# A helical minibinder against a Sunxiuqinia response regulator receiver domain

The binder covers a mixed surface of strands, loops and flanking helices on a response regulator receiver domain-containing protein from Sunxiuqinia. This surface offers nonpolar side chains, charged groups and exposed backbone.

Target sequence: MQQANLLKKIAIVDNALGFFKIDEGKLGKETLKEQVQCFKKAADLLQYLKQLKKDRMLEEFPDYVLIDIHLPDMEADVFLDDLEQLIGATDASEVFILSSSASKQNRDLAMQYPFVSAYLEKPVSADLLEVLIGVKSVDNPPH

Starting binder: MTPEEIERARRRFDRRKQVIRGAKEVLDGLSSKKDKKKLQEEIDYNLEAAKKEAKKNPFLTESLEKLIKELSQ

Predicted complex (target, then binder):
């Protein structure tokens, strides 16, 4: 039996290990390959979104963007400003900031961007991620 | 305020409200105390942002009061 494929699209911007340190237990191997697209640099995500917008494919925008706040190519505020220009007016994506070195300054920065819905310290369990991104498992808890 | 500014402020507030409601619905379903704490912190984060939005845009004050009342159940 095939699962319904009404799944959320997730983009991850993380330079350290190719993607974030998420507890792997619940997302599964297939979920990571089919729903998750990884970018090592901020510019790569921005170019991808710009191309989608140019092609009028707004429905292909990721539903969620998970961003390591420490990126090799761009300061966080510059990246968030550029990202806001691409997604802010359309509400196309929700953004979660992930950090292994949380600070109040970075949390306050994130709060200035309305499309940033969460500021999370790594690691993030699969259970917590599912709640935050609204991804429903095809398995309902027994009631 | 222009109509566009009002619409943007309402949209920012509604996004915070949507995140808070979604997180609240599932908070008790998490088994990990660490995960519950992280989710509660994100509820608090978005409530703080909603409060700041209402302070800057007083027309949102009634909406904020309703949200806070809703959260106290």
């Amino acid at each position: 039996m095939q699962q319904a494929n009404l799944l959320k699209k997730i983009a991850i911007v993380d330079n350290a290990l190719g993607f974030f340190k998420i507890d792997e237990g619940k997302l599964g191997k297939e979920t990571l390959k089919e729903q998750v697209q990884c970018f090592k640099k901020a510019a790569d995500l921005l170019q991808y979104l710009k191309q989608l917008k140019k092609d009028r494919m707004l429905e292909e925008f990721p539903d969620y963007v998970l961003i390591d706040i420490h990126l090799p190519d761009m300061e966080a505020d510059v990246f968030l400003d550029d990202l806001e220009q691409l997604i802010g007016a359309t509400d196309a994506s929700e953004v979660f900031i992930l950090s292994s070195s949380a600070s109040k300054q970075n949390r306050d920065l994130a709060m200035q961007y309305p499309f940033v819905s969460a500021y999370l310290e790594k690691p993030v369990s699969a259970d917590l991620l599912e709640v935050l991104i609204g991804v429903k498992s095809v398995d309902n808890p027994p009631h | 305020m222009t109509p566009e500014e009002i619409e943007r402020a309402r949209r920012r507030f509604d996004r915070r409200k949507q995140v808070i409601r979604g997180a609240k619905e599932v908070l008790d379903g998490l088994s990990s105390k660490k995960d519950k704490k992280k989710l509660q912190e994100e509820i608090d984060y978005n409530l703080e942002a909603a409060k700041k939005e209402a302070k800057k845009n007083p027309f949102l004050t009634e909406s904020l009061e309703k949200l806070i009342k809703e959260l106290s159940q």

At the start, the binder's first helix lays arginines around the target loop containing P114 and F115. Its second helix runs from target L128, past the strand bearing A118 and L120, to M111. All structures here are computed, and every verdict on binding comes from a predicted interface rather than a measurement. Each design is made from, and compared with, the best so far, called the incumbent.

## 1. D35K

D35K is predicted to be harmful. In the second helix, binder D35 hydrogen-bonds to target S125 and rests against L128, close to the acidic D127. Lysine might seem a better neighbour for that acid, but the binder can no longer be placed reliably. A short polar side chain may matter more here than complementary charge.

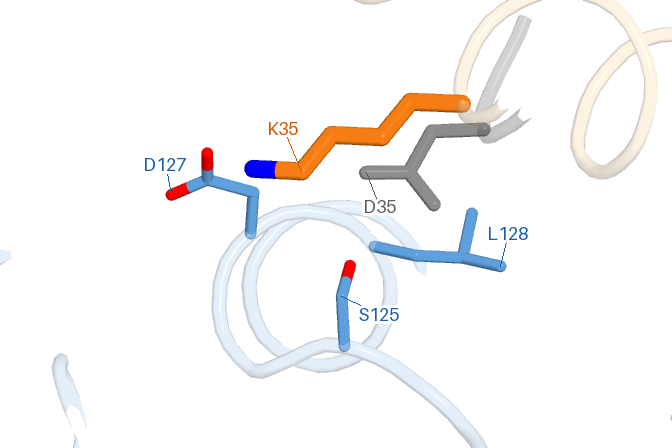
D35K is overlaid on the earlier pose, with the old side chain in gray, the new one in orange and target S125, D127 and L128 in blue. Each close-up shows one of several predicted models, with close polar atoms joined by dashes; the text follows the consensus of the predictions, so the two can differ.

## 2. D35F

Phenylalanine at the same position is also predicted to be harmful. The ring could in principle lie against target L128, but it cannot hydrogen-bond to S125, and the binding mode becomes uncertain. Lost polarity, added bulk or both may be responsible.

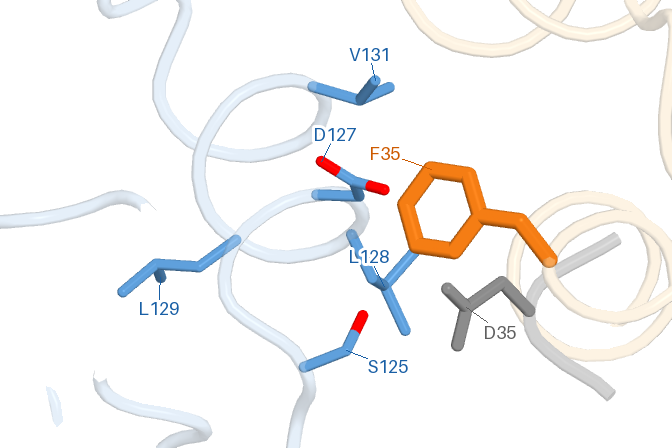
D35F is overlaid on the earlier pose near target S125, D127, L128 and V131.

## 3. Y45M

The Y45M substitution is predicted to be harmful. Binder Y45, in the second helix, lies against target R107 and M111 and hydrogen-bonds to the backbone of A110 and M111. Methionine offers neither a flat ring nor a hydroxyl, which may explain why no dependable complex emerges.

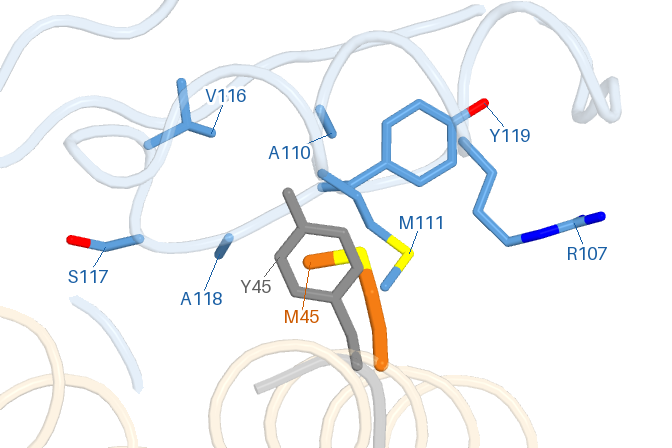
Y45M is shown with target R107, A110, M111 and nearby residues.

## 4. V26L, D28K and E41K

Together, V26L, D28K and E41K are predicted to be harmful. In the first helix, V26 touches target V131 and D28 has no lasting partner, while E41 in the second only grazes target R107. The design has no trustworthy placement, so the extra bulk cannot be separated from the charge reversals.

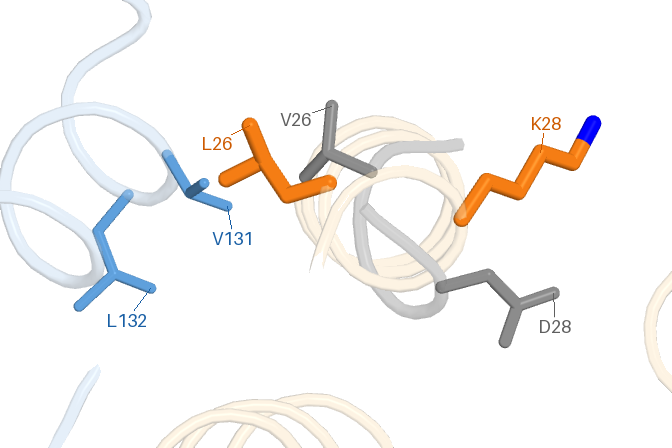
V26L and D28K are overlaid on the earlier pose with target V131 and L132.

## 5. L39W

Replacing L39 with tryptophan is predicted to be harmful. This second-helix leucine nestles against target L128 and V131. Tryptophan is also hydrophobic, but its large, rigid ring system may not fit there, and the model fails to settle on a binding mode.

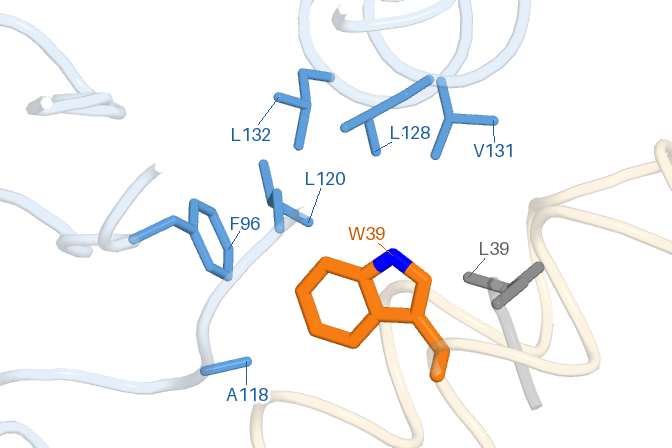
L39W is shown among target F96, A118, L120, L128, V131 and L132.

## 6. R16D, L39K and N46Q

The combination of R16D, L39K and N46Q is predicted to be harmful. Binder R16 hydrogen-bonds to the target backbone at Y113 and V116, and binder N46 does so at S117. Aspartate lacks arginine's reach and donor groups, and lysine would bring a charge to target L128 and V131. Either could unsettle the complex, whose arrangement is now uncertain, but no substitution is isolated.

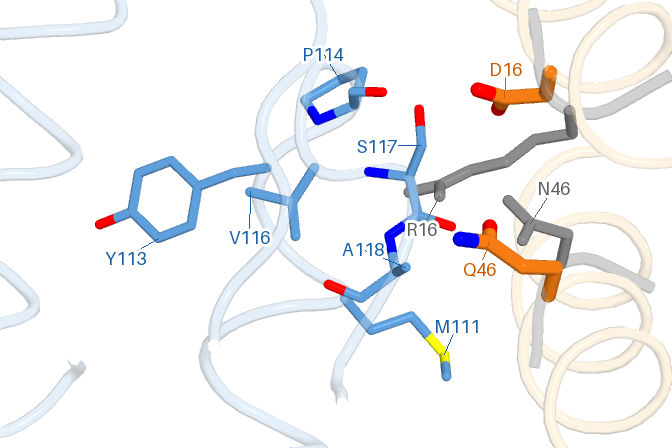
R16D and N46Q are overlaid on the earlier pose near target Y113, P114, V116 and S117.

## 7. N46L

N46L is predicted to be harmless, ranking about level with the incumbent. This second-helix position trades its hydrogen bond to the backbone of target S117 for nonpolar contact with A118 and L120. The binder shifts, its R12 reaching the backbone of target G88 while its D35 lets go of target S125. Gains and losses appear to cancel, and asparagine stays.

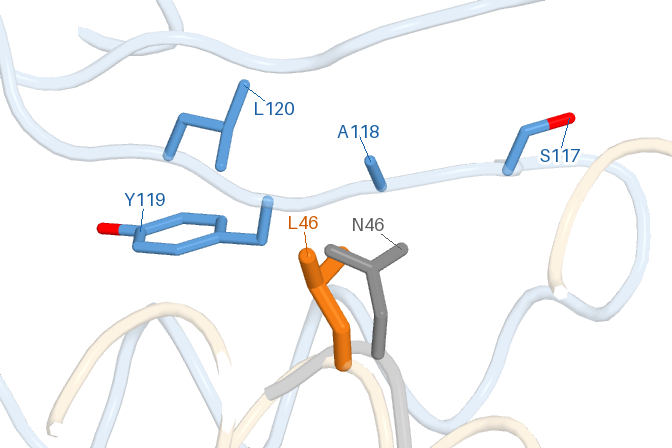
N46L is shown beside target S117, A118 and L120, with the old binder overlaid on the new pose.

## 8. E48P

Proline in place of E48 is predicted to be harmless. Position 48 loses contact with target M111, the binder moves, and its Y45 gives up hydrogen bonds to the target backbone. Binder D35 also leaves the vicinity of target D127, which may compensate. Proline usually strains a helix, and the contacts do not fully explain its tolerance here. It is not carried forward.

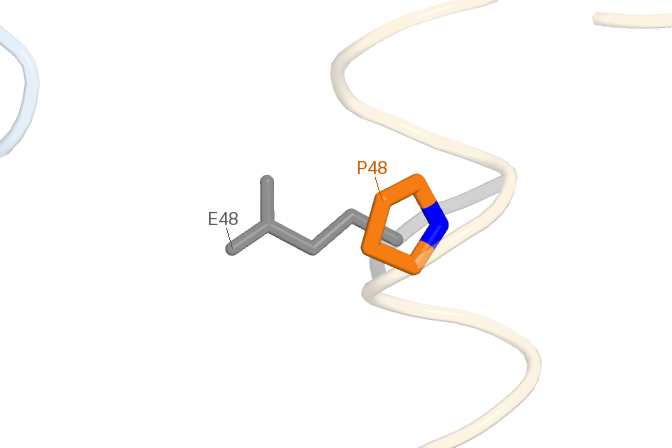
E48P is shown with the old binder overlaid on the new pose and no target residue near enough to draw.

## 9. R8Y, G22N and L39M

As a set, R8Y, G22N and L39M are predicted to be helpful. In the first helix, where R8 had no lasting partner, Y8 hydrogen-bonds to target E84 and leans on P114. Binder N22, like the glycine before it, makes no steady contact. Flexible M39 keeps target L128 and exchanges V131 for L132.

The binder shifts, gaining a hydrogen bond from R15 to target S117 and losing those from Y45 to the target backbone. No single substitution can take the credit, and all three pass into the new incumbent.

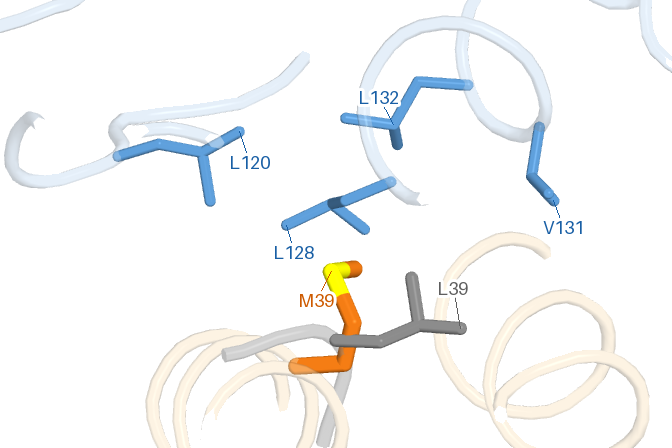
L39M is shown with target L120, L128, V131 and L132.

## 10. V19S

V19S is predicted to be very helpful. Valine in the first helix simply rests against target S117. Serine keeps that contact and hydrogen-bonds to the backbone of target P114 and F115, while its own backbone bonds to S117. Binder R12, R15 and R16 gain bonds to the target backbone at Q112, S93 and M111 respectively, although some contacts elsewhere lapse. A small hydroxyl-bearing residue probably lets the helix sit closer while satisfying the loop's exposed polar groups. This design becomes the incumbent.

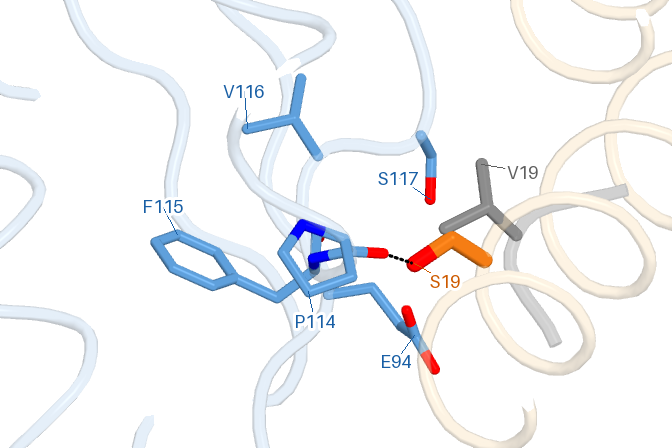
V19S is shown by target P114, F115 and S117, with the old binder overlaid on the new pose.

## 11. E42Y

Changing E42 to tyrosine is predicted to be very harmful. In the incumbent, this second-helix glutamate forms a salt bridge with target R107 and hydrogen-bonds to the backbone of Y119. Tyrosine instead lies against target F96, A118 and L132, and the displaced binder loses its bonds to Q112 and S93. The new nonpolar contact seems a poor exchange for a charged anchor.

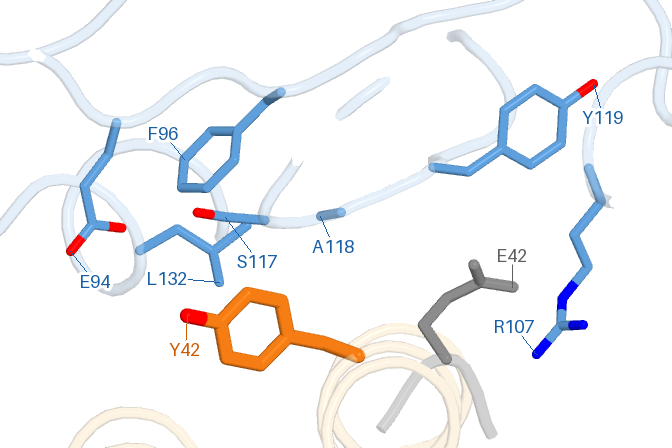
E42Y is shown with target F96, R107, A118, Y119 and L132.

## 12. R15Y

R15Y, too, is predicted to be very harmful. From the first helix, R15 forms salt bridges with target D91 and E94, bonds to the backbone of S93 and stretches along P114 and F115. Tyrosine cannot supply the positive charge, a likely reason the binder finds no convincing position.

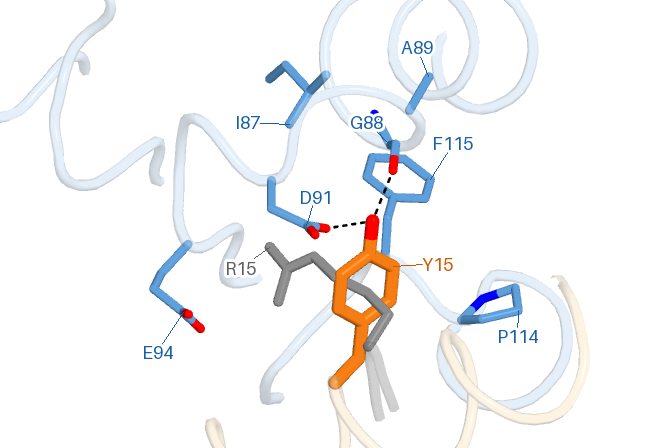
R15Y is shown near target D91, E94, P114 and F115.

## 13. E7A

Alanine at E7 is predicted to be harmless. Neither side chain engages the target steadily from this early part of the first helix, consistent with an essentially unchanged ranking. The incumbent keeps glutamate.

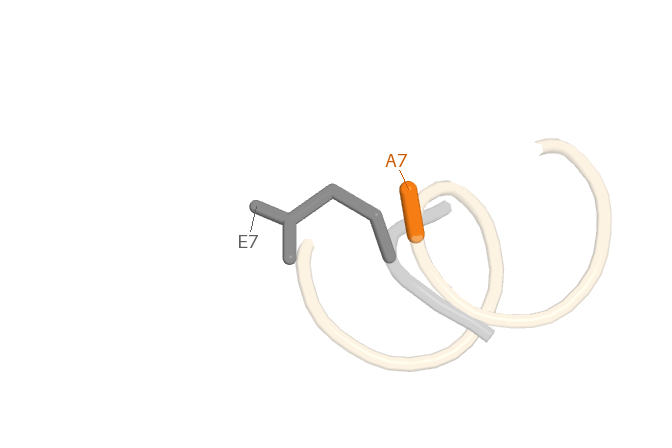
E7A is shown with no target residue close enough to appear.

## 14. K38I

The K38I substitution is predicted to be harmless and is not retained. Binder K38, in the second helix, touches target L120 but sits near the positive R107. Isoleucine removes that charge yet only brushes L120, so reduced repulsion may offset reduced contact.

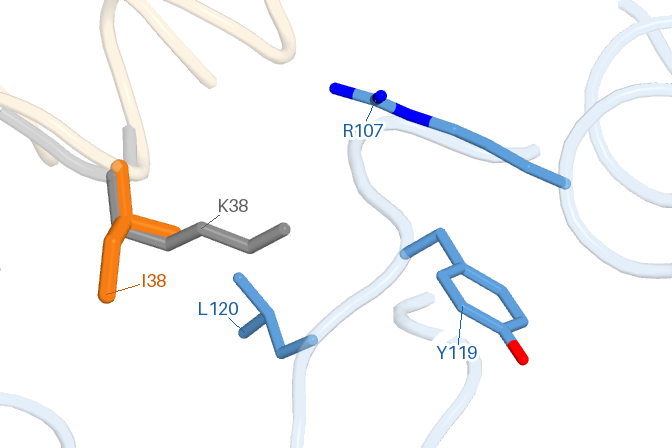
K38I is shown with target R107, Y119 and L120.

## 15. R16V, Y45W and N46V

Combining R16V, Y45W and N46V is predicted to be very harmful. In the incumbent, R16 and N46 hydrogen-bond to the target backbone at M111 and V116 respectively, and Y45 bonds to target D108. Valine side chains cannot make such bonds, and tryptophan replaces the phenol with a larger ring system. The complex cannot be modelled with confidence, and each substitution's share is unknown.

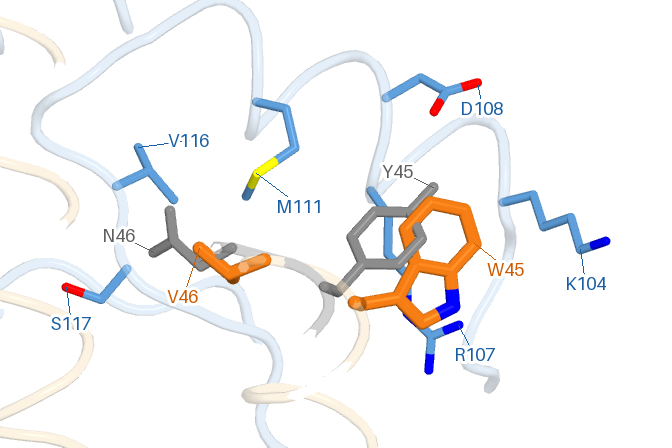
Y45W and N46V are shown near target R107, D108, M111 and V116.

## 16. S19T, K38W and E42M

Made together, S19T, K38W and E42M are predicted to be harmful. Binder T19 bonds to target E94 in place of the loop backbone. W38 spreads over target L120, V124 and L128 and bonds to the backbone of E121. M42 touches target F96 but gives up R107 and Y119. The binder shifts, and the lost polar anchors plausibly outweigh the added contact, though the effects cannot be separated.

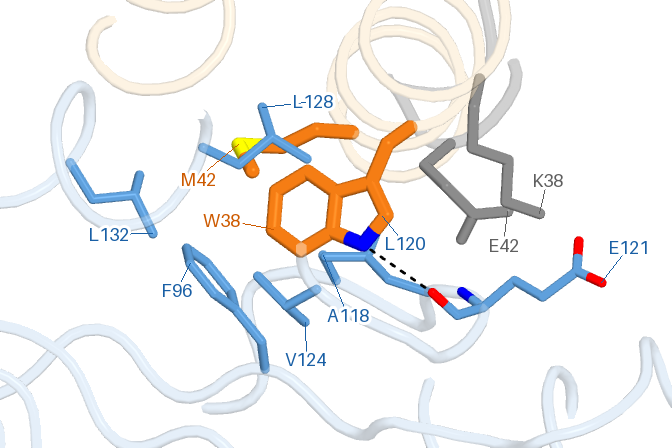
K38W and E42M are shown with target F96, L120, E121, V124 and L128.

## 17. D35N

D35N is predicted to be harmless. Asparagine preserves the hydrogen bond to target S125 and turns a like-charge approach to D127 into a hydrogen bond, without a clear gain, so aspartate stays. Alongside lysine and phenylalanine, tried on the starting binder, this suggests that a short polar side chain matters more than its charge.

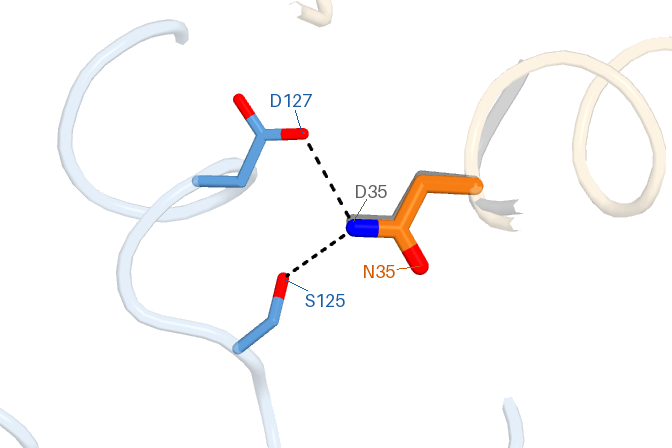
D35N is shown beside target S125 and D127.

## 18. R15W, N22Y and A23Q

The first-helix substitutions R15W, N22Y and A23Q are predicted to be very harmful. Tryptophan cannot keep the salt bridges of R15. Binder N22 by now hydrogen-bonds to target Y64 and S117, and binder A23 just skims S117, so larger residues may crowd this area. No reliable arrangement results. The outcome echoes R15Y, but the other substitutions may contribute.

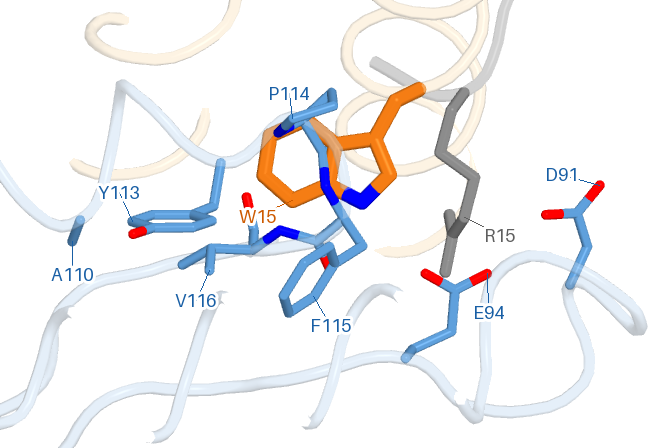
R15W is overlaid on the earlier pose near target D91, E94, P114 and F115.

## 19. A49I

Isoleucine in place of A49 is predicted to be helpful. Alanine in the incumbent's second helix hardly reaches target M111, whereas isoleucine sits against it. Binder R16 gains a bond to the backbone of target Q112, while binder N46 loses its bond to V116. Better coverage of the nonpolar methionine is a plausible cause of the gain, and the substitution is kept.

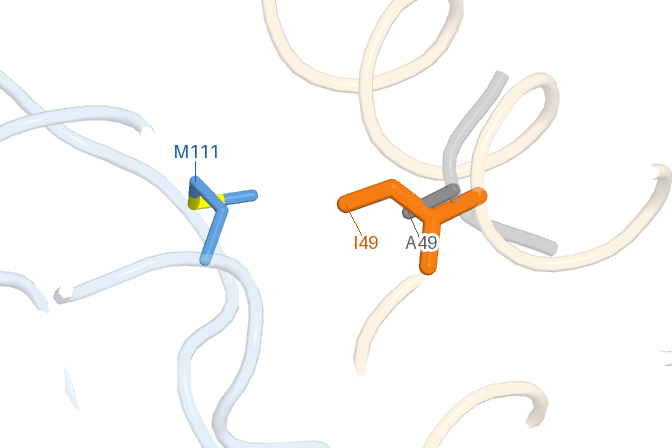
A49I is shown next to target M111.

## The best design and what the target favors

Design 19 is the best overall, carrying R8Y, V19S, G22N, L39M and A49I. It ranks far above the start in predicted binding, and its interface is modelled with confidence.

Final binder: MTPEEIEYARRRFDRRKQSIRNAKEVLDGLSSKKDKKKMQEEIDYNLEIAKKEAKKNPFLTESLEKLIKELSQ

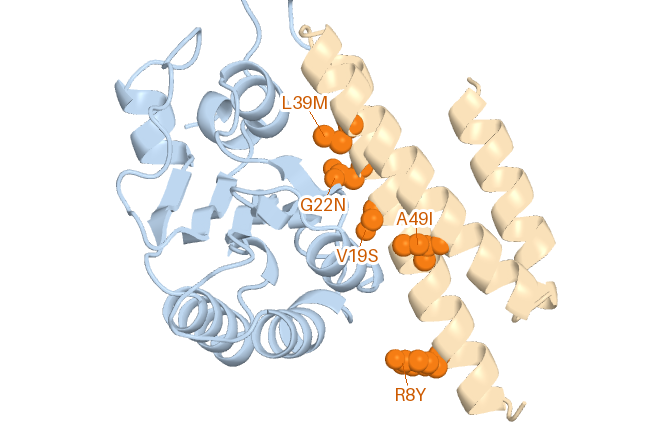
The whole final complex shows the target in pale blue and the binder in pale orange, with side chains that differ from the start as orange spheres.

On the first helix, the predictions favor polar side chains matched to the target's acids and loop backbone. Serine suits position 19, against target P114 to S117, and arginine suits position 15, by target D91 and E94. Binder R12 and R16 add backbone hydrogen bonds, and N22 bonds to target S117. Binder Y8 is not among the final contacts, so its value is uncertain.

On the second helix, they favor a short polar residue at 35 for target S125, glutamate at 42 for target R107 and Y119, and tyrosine at 45 for target R107, D108 and M111. Medium-sized nonpolar residues complete the face: methionine at 39 ends up against target F96, A118 and L120, and isoleucine at 49 covers M111.

Binder positions 7, 38, 46 and 48 each tolerate the one substitution tried alone there, without benefit. The predictions argue against aromatic replacements at 15, 35, 39 and 42, lysine at 35 and methionine at 45.